# Fitting an antibody around a phenylalanine

A phenylalanine juts from a short helix, just past a loop carrying a tyrosine and an arginine. It marks the site explored here on a nucleotidyltransferase domain-containing protein from Olsenella sp. YH-ols2217.

Target sequence: MVLTIDRITQAVHSACRGRPVSAAFLFGSYARGEATAESDVDLRIECTGCYRFSDVLDIQEALERELGLSVDVLSKPKRLMAPEFRAALDRDERLICVTQ

Starting antibody Fv: VH: QVQLVQSGGEVKKPGASVKVSCKASGYTINKFSVSWVRQAPGQGLEWMGWILGKRGLTNYEQKFQGRVTMTTDTSTGTAYMELRSLTSDDTAVYYCARPKGKGGVGVFGSAMGVWGQGTTVTVSS VL: DIQLTQSPDSLAVSLGERATINCKSSQSLKLEGMEEDVLAWYQQKPGQPPKLLIYWATTRASGVPDRFSGSGSGTDFTLTISSLQAEDVAVYYCQQSYNDSPTFGGGTKVDIK

Here is the predicted structure of the unmutated complex.
Amino acid sequence: MVLTIDRITQAVHSACRGRPVSAAFLFGSYARGEATAESDVDLRIECTGCYRFSDVLDIQEALERELGLSVDVLSKPKRLMAPEFRAALDRDERLICVTQ
Amino acid sequence: QVQLVQSGGEVKKPGASVKVSCKASGYTINKFSVSWVRQAPGQGLEWMGWILGKRGLTNYEQKFQGRVTMTTDTSTGTAYMELRSLTSDDTAVYYCARPKGKGGVGVFGSAMGVWGQGTTVTVSS
Amino acid sequence: DIQLTQSPDSLAVSLGERATINCKSSQSLKLEGMEEDVLAWYQQKPGQPPKLLIYWATTRASGVPDRFSGSGSGTDFTLTISSLQAEDVAVYYCQQSYNDSPTFGGGTKVDIK
């Protein structure tokens, strides 16, 4: 099943409610319009405050439960990513959620 | 059951190349990175690089840049590491390993939850 | 490169006693905005691949006995085996995952006294 960006956006907004997430970006095949039934939903989140890796996992699990698909959530600062990965991310990512 | 099964040991001469395989079962190989880590006799663990087939990306440790090539083959679920221009200093056990969780490169900081059994490569004249 | 220095290089501990292994990082392993540090601990027995014990500095991996605990923050980390068992004889490695180019500590060999 290939989800719409609107469906993904609604799920992301719901999963991030009440958490210290300031923004969420879609990337990968969904952001490029190339998703297949086998594609992950790829997301990068930015946070407004101190949080834990368990919070990232909770968001990922909530999205997987709601969407019925594999979801990949990144929260590492871009400056710590491998240069080629960062460049690909900068090319493809699409802002889908801004909170507050 | 998630497993990584590696190819058998090899004996090589200096100047040759070696290509070690790592077959994934129980998951889709391209959705997780695969790291390669080696261990010389009596020595510690040395990270060589990783490949994330999903994104066509590699990241090699500087020491191996130019001598190593990491690839994946999704049709067989297999990752490969080729090391060229071998010397006796390359004698080691070579491991493939996968991060504990999915989530792309570096999400959980490459903590390696699944390991292959290791492949012994001996380089001798 | 982030260097990890383990100490001691080896230690011998009587059965049932506490073993303490230290790992010092050349820089902080705490990601900005996060409460956890990006450090893992592995156990390696002879002839076997490493086995993940601890990740995020303090979180025990599934199936790992609770006598294994990780502690520390920033640059100084500790693996503690509260009551050493015979099956705990191994070499232990710390590993940083702060950036996308992980490095390992030099290892600490634990033996029975």
């Amino acid at each position: 099943m290939v989800l719409t960006i609107d469906r993904i956006t609604q799920a992301v907004h719901s999963a991030c409610r009440g958490r210290p997430v300031s923004a969420a970006f879609l990337f990968g095949s969904y952001a490029r319009g190339e998703a297949t039934a086998e594609s992950d939903v790829d997301l990068r989140i930015e946070c407004t405050g101190c949080y834990r890796f368990s919070d990232v996992l909770d968001i990922q699990e909530a999205l997987e439960r709601e969407l019925g698909l594999s979801v990949d959530v990144l929260s590492k600062p871009k400056r710590l990513m491998a240069p080629e990965f960062r460049a690909a991310l900068d090319r493809d990512e699409r802002l889908i959620c801004v909170t507050q | 059951q998630v497993q990584l099964v590696q190819s058998g040991g090899e004996v090589k001469k200096p100047g040759a190349s070696v290509k070690v395989s790592c077959k994934a079962s129980g998951y889709t190989i391209n959705k997780f990175s695969v790291s390669w880590v080696r261990q010389a006799p009596g020595q510690g663990l040395e990270w060589m690089g990783w490949i994330l087939g999903k994104r066509g990306l590699t990241n090699y440790e500087q020491k191996f840049q130019g001598r190593v090539t990491m690839t994946t083959d999704t049709s067989t679920g297999t990752a490969y590491m080729e090391l060229r221009s071998l010397t006796s200093d390359d004698t080691a056990v070579y491991y493939c390993a996968r991060p504990k969780g999915k989530g792309g490169v570096g999400v959980f900081g490459s903590a390696m939850g699944v390991w292959g059994q290791g492949t012994t490569v001996t380089v001798s004249s | 490169d982030i260097q990890l220095t383990q100490s001691p290089d080896s230690l011998a501990v009587s059965l049932g006693e506490r073993a303490t292994i230290n790992c010092k990082s050349s820089q902080s392993l705490k990601l900005e905005g996060m409460e956890e540090d990006v450090l893992a601990w592995y156990q390696q027995k002879p002839g076997q691949p490493p086995k993940l014990l601890i990740y995020w500095a303090t979180t025990r991996a599934s199936g790992v006995p609770d006598r294994f605990s990780g502690s520390g923050s920033g640059t100084d980390f500790t693996l503690t085996i509260s009551s050493l068992q015979a099956e705990d004889v191994a070499v232990y490695y710390c590993q940083q995952s702060y950036n996308d180019s992980p490095t390992f500590g030099g290892g600490t060999k634990v033996d029975i006294k």

All structures and outcomes here are computed predictions, untested by experiment. Numbering runs sequentially along each chain. Antibody residues are marked VH or VL, and unmarked residues belong to the target.

At the outset, VL's first loop lies along Tyr51, Arg52 and that phenylalanine, Phe53, while its third loop meets Leu80. VH faces the acidic Asp40, Asp42, Glu64 and Asp72, plus a hydrophobic patch at Phe27 and Phe85.

## The loops across the site

With VH Leu57 to Ile, VH Gly103 to Tyr, VL Leu31 to Ile and VL Asp100 to Glu, affinity will probably stay put. VH Ile57 keeps the leucine's contacts, and VH Tyr103 trades a backbone hydrogen bond to Asp72 for packing. VL Ile31 shifts from Phe53 to Pro77 and Leu80, while the longer VL Glu100 loses the salt bridge to Lys76. The starting design remains the current lead.

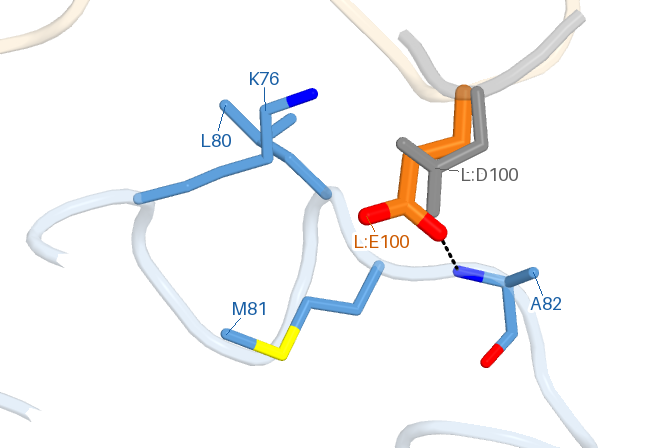
VL Asp100 to Glu near Lys76, Leu80, Met81 and Ala82, with the old side chain gray, the new one orange and the target's residues blue. Dashes in these pictures mark polar contacts in a single prediction; the discussion ignores those that don't recur across predictions.

Predicted binding after VH Val105 to Gly is stronger, making this the current lead. Neither residue touches the target consistently, so contacts don't explain the gain. Glycine may let the loop settle more comfortably.

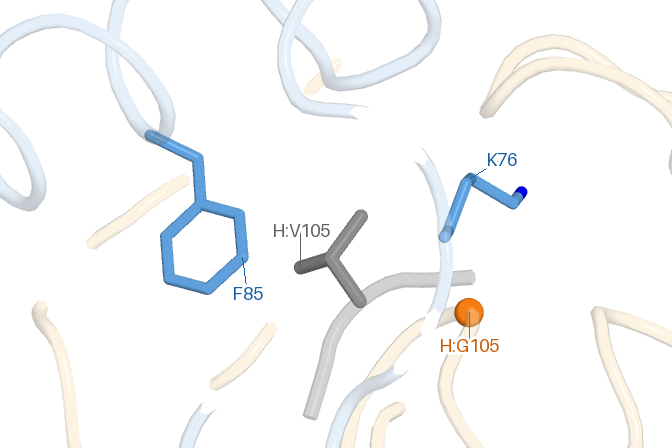
VH Val105 to Gly, shown with Lys76 and Phe85.

VL Leu31 to Tyr is expected to leave the complex about as stable as before. The ring keeps Phe53 and also reaches Lys76, Pro77 and Leu80, but broader contact brings no clear benefit, and the mutation is set aside.

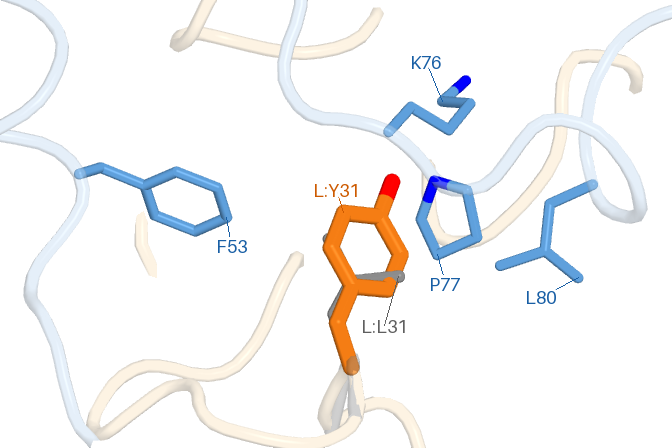
VL Leu31 to Tyr among Phe53, Lys76, Pro77 and Leu80.

## The acidic residues and the aromatic patches

Introduced together, VH Arg55 to Ser and VL Glu36 to Leu are a setback for predicted binding. The small serine gives up arginine's packing on Phe27 and Phe85 and its salt bridge to Asp42. The leucine still touches Phe53, but loses Arg52 and cannot hydrogen-bond to the Phe53 backbone as glutamate does. Either loss could be responsible.

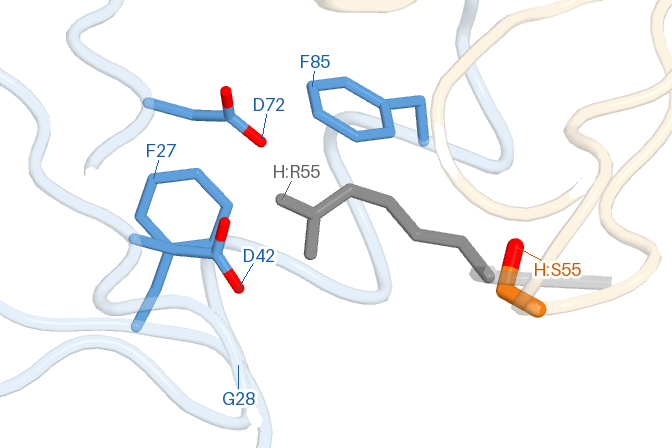
VH Arg55 to Ser, with Phe27, Gly28, Asp42, Asp72 and Phe85.

For VH Arg55 to Tyr, VH Lys102 to Arg, VL Leu31 to Tyr and VL Ser101 to Phe, computed binding is higher. All four enter the current lead.

VH Tyr55 rests on Phe27 and Phe85 and hydrogen-bonds to Asp42. VH Arg102 gives up contacts with Gln60 and Ser70, but its broad charged tip bridges both Glu64 and Asp72, where lysine paired only with Glu64. VL Tyr31 spreads out as before, and VL Phe101 reaches Pro83, which serine misses. No single mutation can claim the gain.

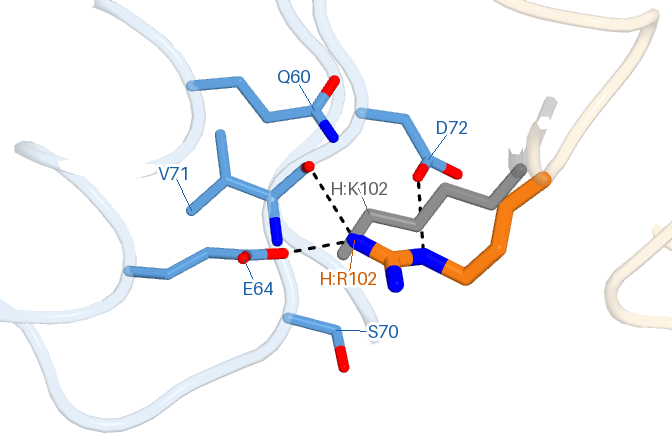
VH Lys102 to Arg beside Gln60, Glu64, Ser70, Val71 and Asp72.

Set VH Arg102 to Lys, VL Tyr31 to Val, VL Gly33 to Lys and VL Glu36 to Leu against the current lead, and the lead has a large predicted advantage. VH Lys102 holds only Glu64, VL Val31 only Pro77, and VL Leu36 has no lasting contact. VL Lys33 preserves the backbone hydrogen bond with Tyr51, so the damage more likely comes from the other three.

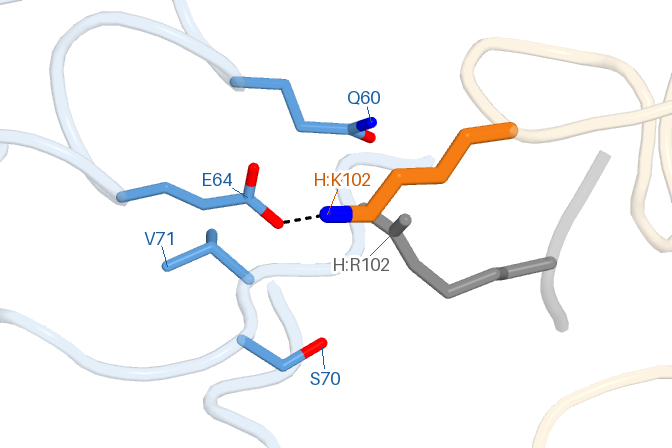
VH Arg102 to Lys near Gln60, Glu64, Ser70 and Val71, with the old binder laid onto the new pose.

## The Phe53 helix and the Phe85 patch

With VH Phe108 to Tyr, affinity is unlikely to move much. Phenylalanine only grazes Leu57, and tyrosine sits more firmly against it, apparently to little effect. The current lead stands.

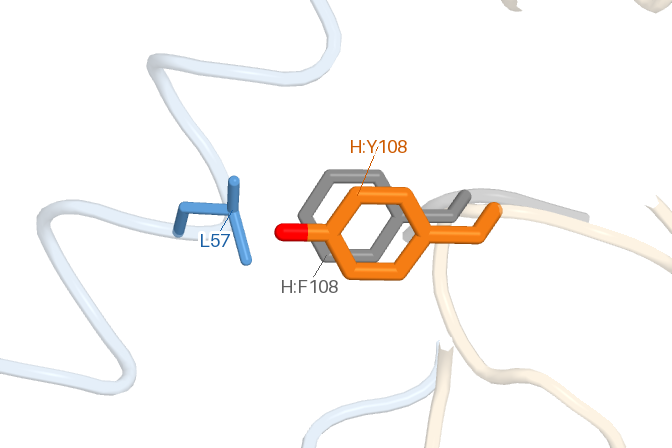
VH Phe108 to Tyr next to Leu57.

Modelled binding after VL Glu36 to Trp is weaker. The indole covers Tyr51, Arg52 and Phe53, but the hydrogen bond to the Phe53 backbone disappears. VL Met34 and VL Val38 also lose their hold on Phe53, suggesting that the bulk displaces useful neighbors.

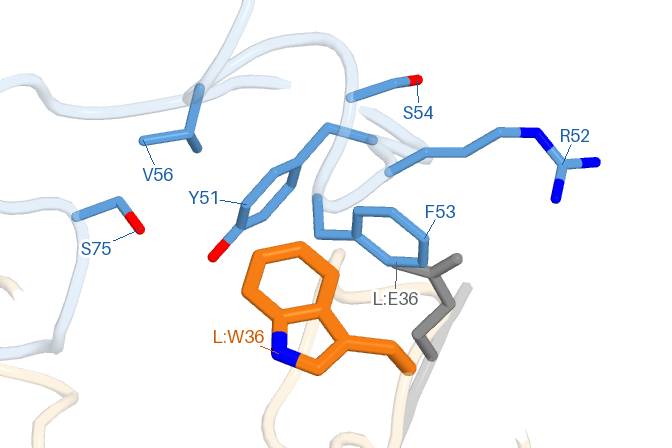
VL Glu36 to Trp amid Tyr51, Arg52, Phe53, Ser54, Val56 and Ser75.

VH Tyr55 to Leu is expected to leave the complex's strength roughly unchanged, and tyrosine stays. Leucine still packs against Phe27 and Phe85 but offers Asp42 no hydrogen bond. Covering the two rings therefore seems to matter more than that polar link.

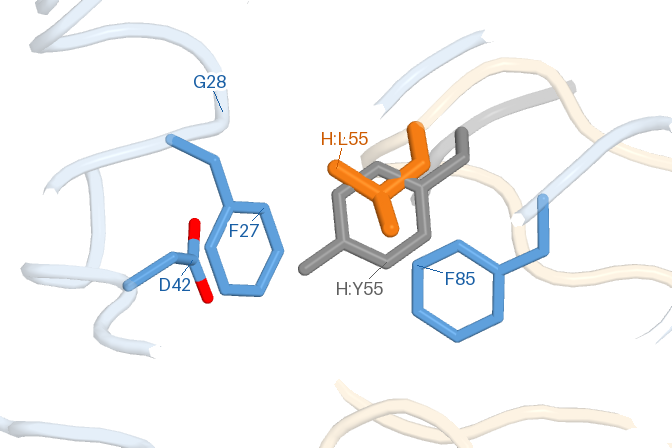
VH Tyr55 to Leu, with Phe27, Gly28, Asp42 and Phe85.

## Leu80 and the Tyr51–Phe53 stretch

Introduced as a pair, VL Glu36 to Tyr and VL Tyr98 to Leu are a major setback for predicted binding. VL Tyr36 touches Phe53 but loses Arg52 and the backbone hydrogen bond, and its neighbors again shed contacts. VL Leu98 still meets Leu80, though a branched side chain may not substitute for a flat ring.

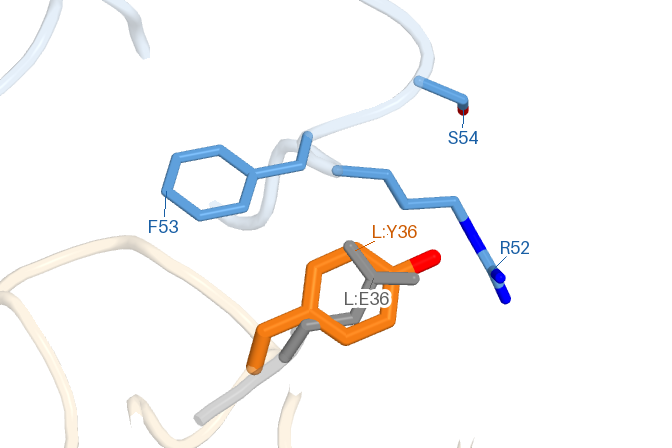
VL Glu36 to Tyr beside Arg52, Phe53 and Ser54.

For VL Tyr98 to Ala alone, computed binding is lower. Tyrosine lies against Leu80, whereas alanine only brushes Leu80 and Lys76. A methyl group is probably too small to cover this hydrophobic spot.

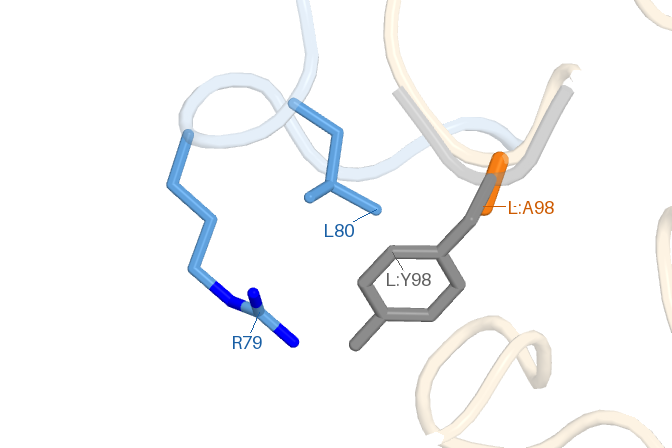
VL Tyr98 to Ala near Arg79 and Leu80.

Compare VL Met34 to Leu plus VL Glu36 to Asp with the current lead, and predicted binding favors the variant, which takes over. Leucine keeps methionine's packing on Tyr51, Arg52 and Phe53. Aspartate retains the hydrogen bond to the Phe53 backbone and adds a salt bridge to Arg52. The shorter acid may be better placed to do both jobs, although neither mutation is tested alone.

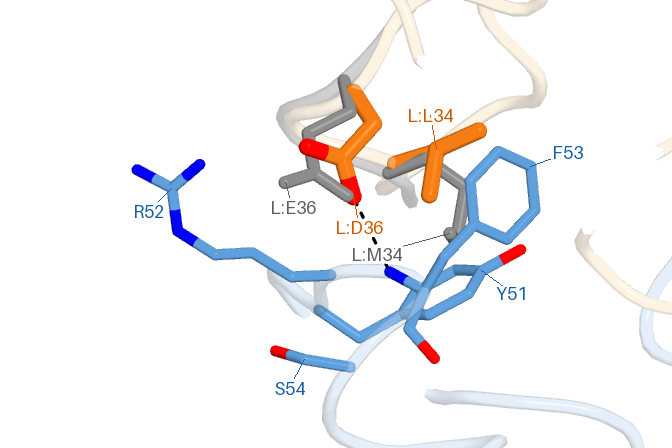
VL Glu36 to Asp and VL Met34 to Leu along Tyr51, Arg52, Phe53 and Ser54.

## Where VH's third loop meets the target

With VH Lys54 to Arg and VH Val107 to Arg, affinity will probably hold steady. VH Arg54 keeps salt bridges to Asp40 and Asp42 but drops Asp72. VH Arg107 leaves valine's hydrophobic partners, Phe53 and Val56, to pair with Asp40 and contact Asp72. Gains and losses may cancel, and neither mutation is kept.

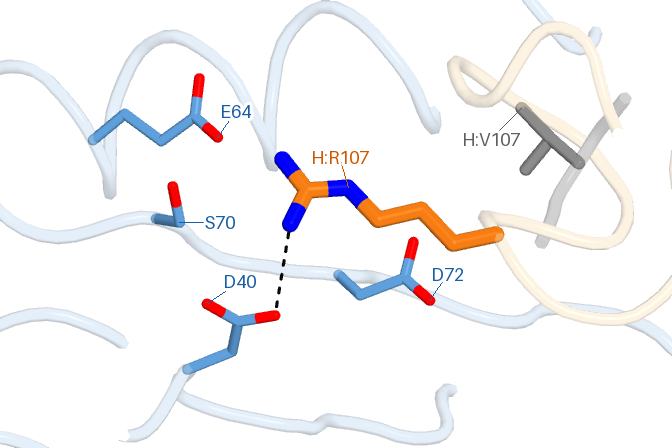
VH Val107 to Arg with Asp40, Glu64, Ser70 and Asp72, the old binder laid onto the new pose.

Predicted binding after VH Val107 to Met and VL Tyr98 to Leu is much weaker. Methionine finds no stable partner in place of Phe53 and Val56, and leucine scarcely reaches Leu80. VH Trp50 and VH Asn59 also come off Ala82, hinting at a wider shift in the pose.

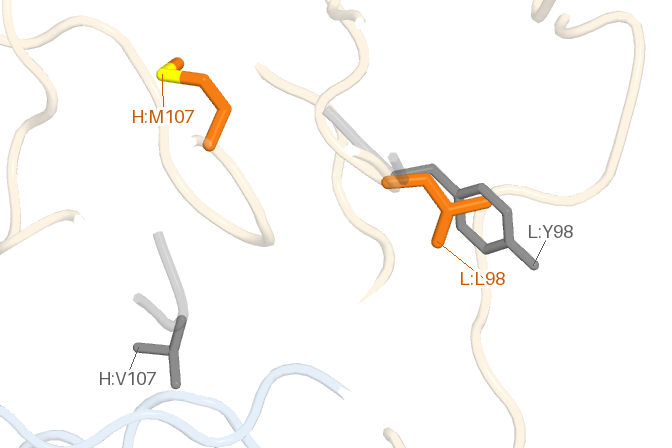
VH Val107 to Met and VL Tyr98 to Leu, with the old binder laid onto the new pose and no target residue close enough to draw.

VH Arg102 to Ser with VL Asp36 to Pro is expected to weaken the complex greatly. Serine, short and uncharged, loses Glu64, Asp72 and the hydrogen bond to the Val71 backbone. Proline touches Phe53 but forfeits the Arg52 salt bridge and the backbone hydrogen bond. Two polar anchors thus vanish at once.

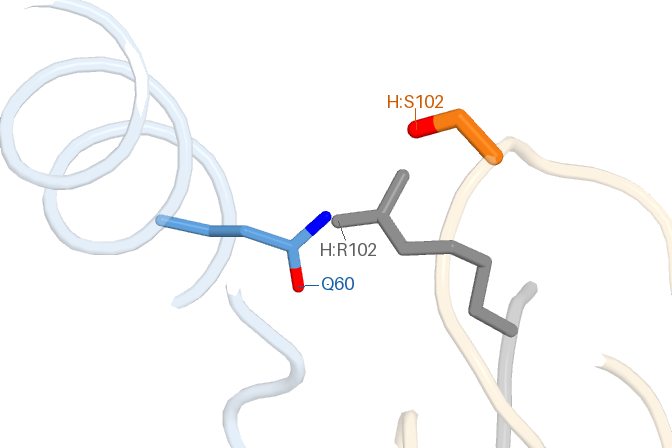
VH Arg102 to Ser near Gln60, with the old binder laid onto the new pose.

## The hydrophobic contacts

Introduced together, VH Tyr55 to Arg and VH Val107 to Ser set predicted binding back. Arginine fails to recover the contacts it makes in the starting design and sits near the like-charged Arg32. Serine leaves Phe53 and Val56 and only skims Leu74 and Lys76. Both positions give up hydrophobic packing, a plausible cause.

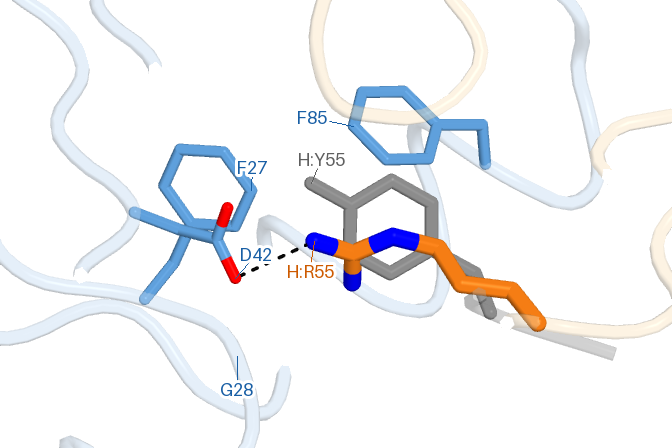
VH Tyr55 to Arg, shown with Phe27, Gly28, Asp42 and Phe85.

For VL Asn99 to Thr, computed binding is far lower. Asparagine packs against Leu80, while threonine loses it and merely grazes Lys76. Distant contacts go too, including VL Tyr31 on Phe53 and VH Trp50 on Ala82. Threonine's branching close to the backbone may reshape the loop and disturb the whole fit.

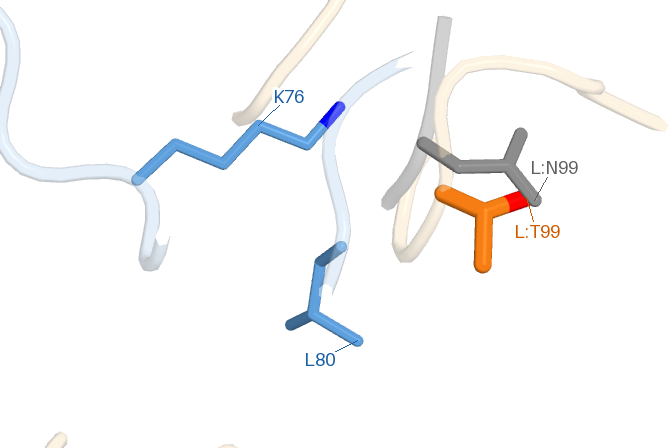
VL Asn99 to Thr beside Lys76 and Leu80.

## What this target wants

The best design is the one that introduces VL Met34 to Leu and VL Glu36 to Asp. It also inherits VH Arg55 to Tyr, VH Lys102 to Arg, VH Val105 to Gly, VL Leu31 to Tyr and VL Ser101 to Phe. It is predicted to bind far better than the start, with a confidently modelled interface.

Final sequence: VH: QVQLVQSGGEVKKPGASVKVSCKASGYTINKFSVSWVRQAPGQGLEWMGWILGKYGLTNYEQKFQGRVTMTTDTSTGTAYMELRSLTSDDTAVYYCARPKGRGGGGVFGSAMGVWGQGTTVTVSS VL: DIQLTQSPDSLAVSLGERATINCKSSQSLKYEGLEDDVLAWYQQKPGQPPKLLIYWATTRASGVPDRFSGSGSGTDFTLTISSLQAEDVAVYYCQQSYNDFPTFGGGTKVDIK

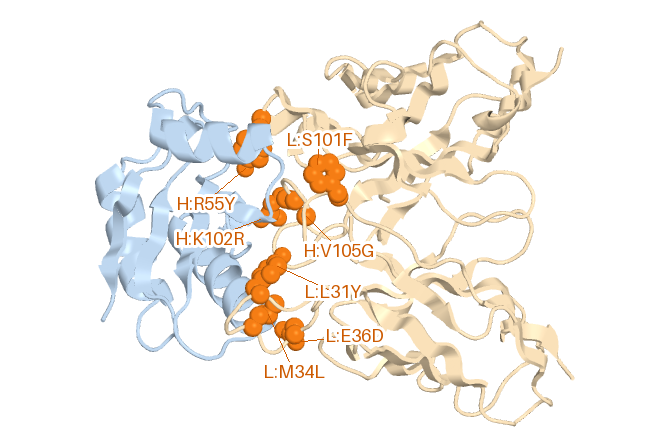
The final complex, with the target pale blue, the binder pale orange and side chains that differ from the start as orange spheres.

Around Phe53, the predictions favor hydrophobic packing from VL Tyr31, VL Leu34 and VH Val107, together with an acid at VL 36. Aspartate there engages both Arg52 and the Phe53 backbone. At Leu80, they favor keeping VL Tyr98 and VL Asn99.

The acidic residues suit long, positive side chains: arginine at VH 102, and lysine or arginine at VH 54. Phe27 and Phe85 accept tyrosine or leucine at VH 55, and glycine is preferred to valine at VH 105.

The predictions argue against aromatic bulk or loss of the acid at VL 36, smaller side chains at VL 98, and threonine at VL 99. Serine at VH 55, 102 or 107 also looks risky, though it is only tested alongside other mutations.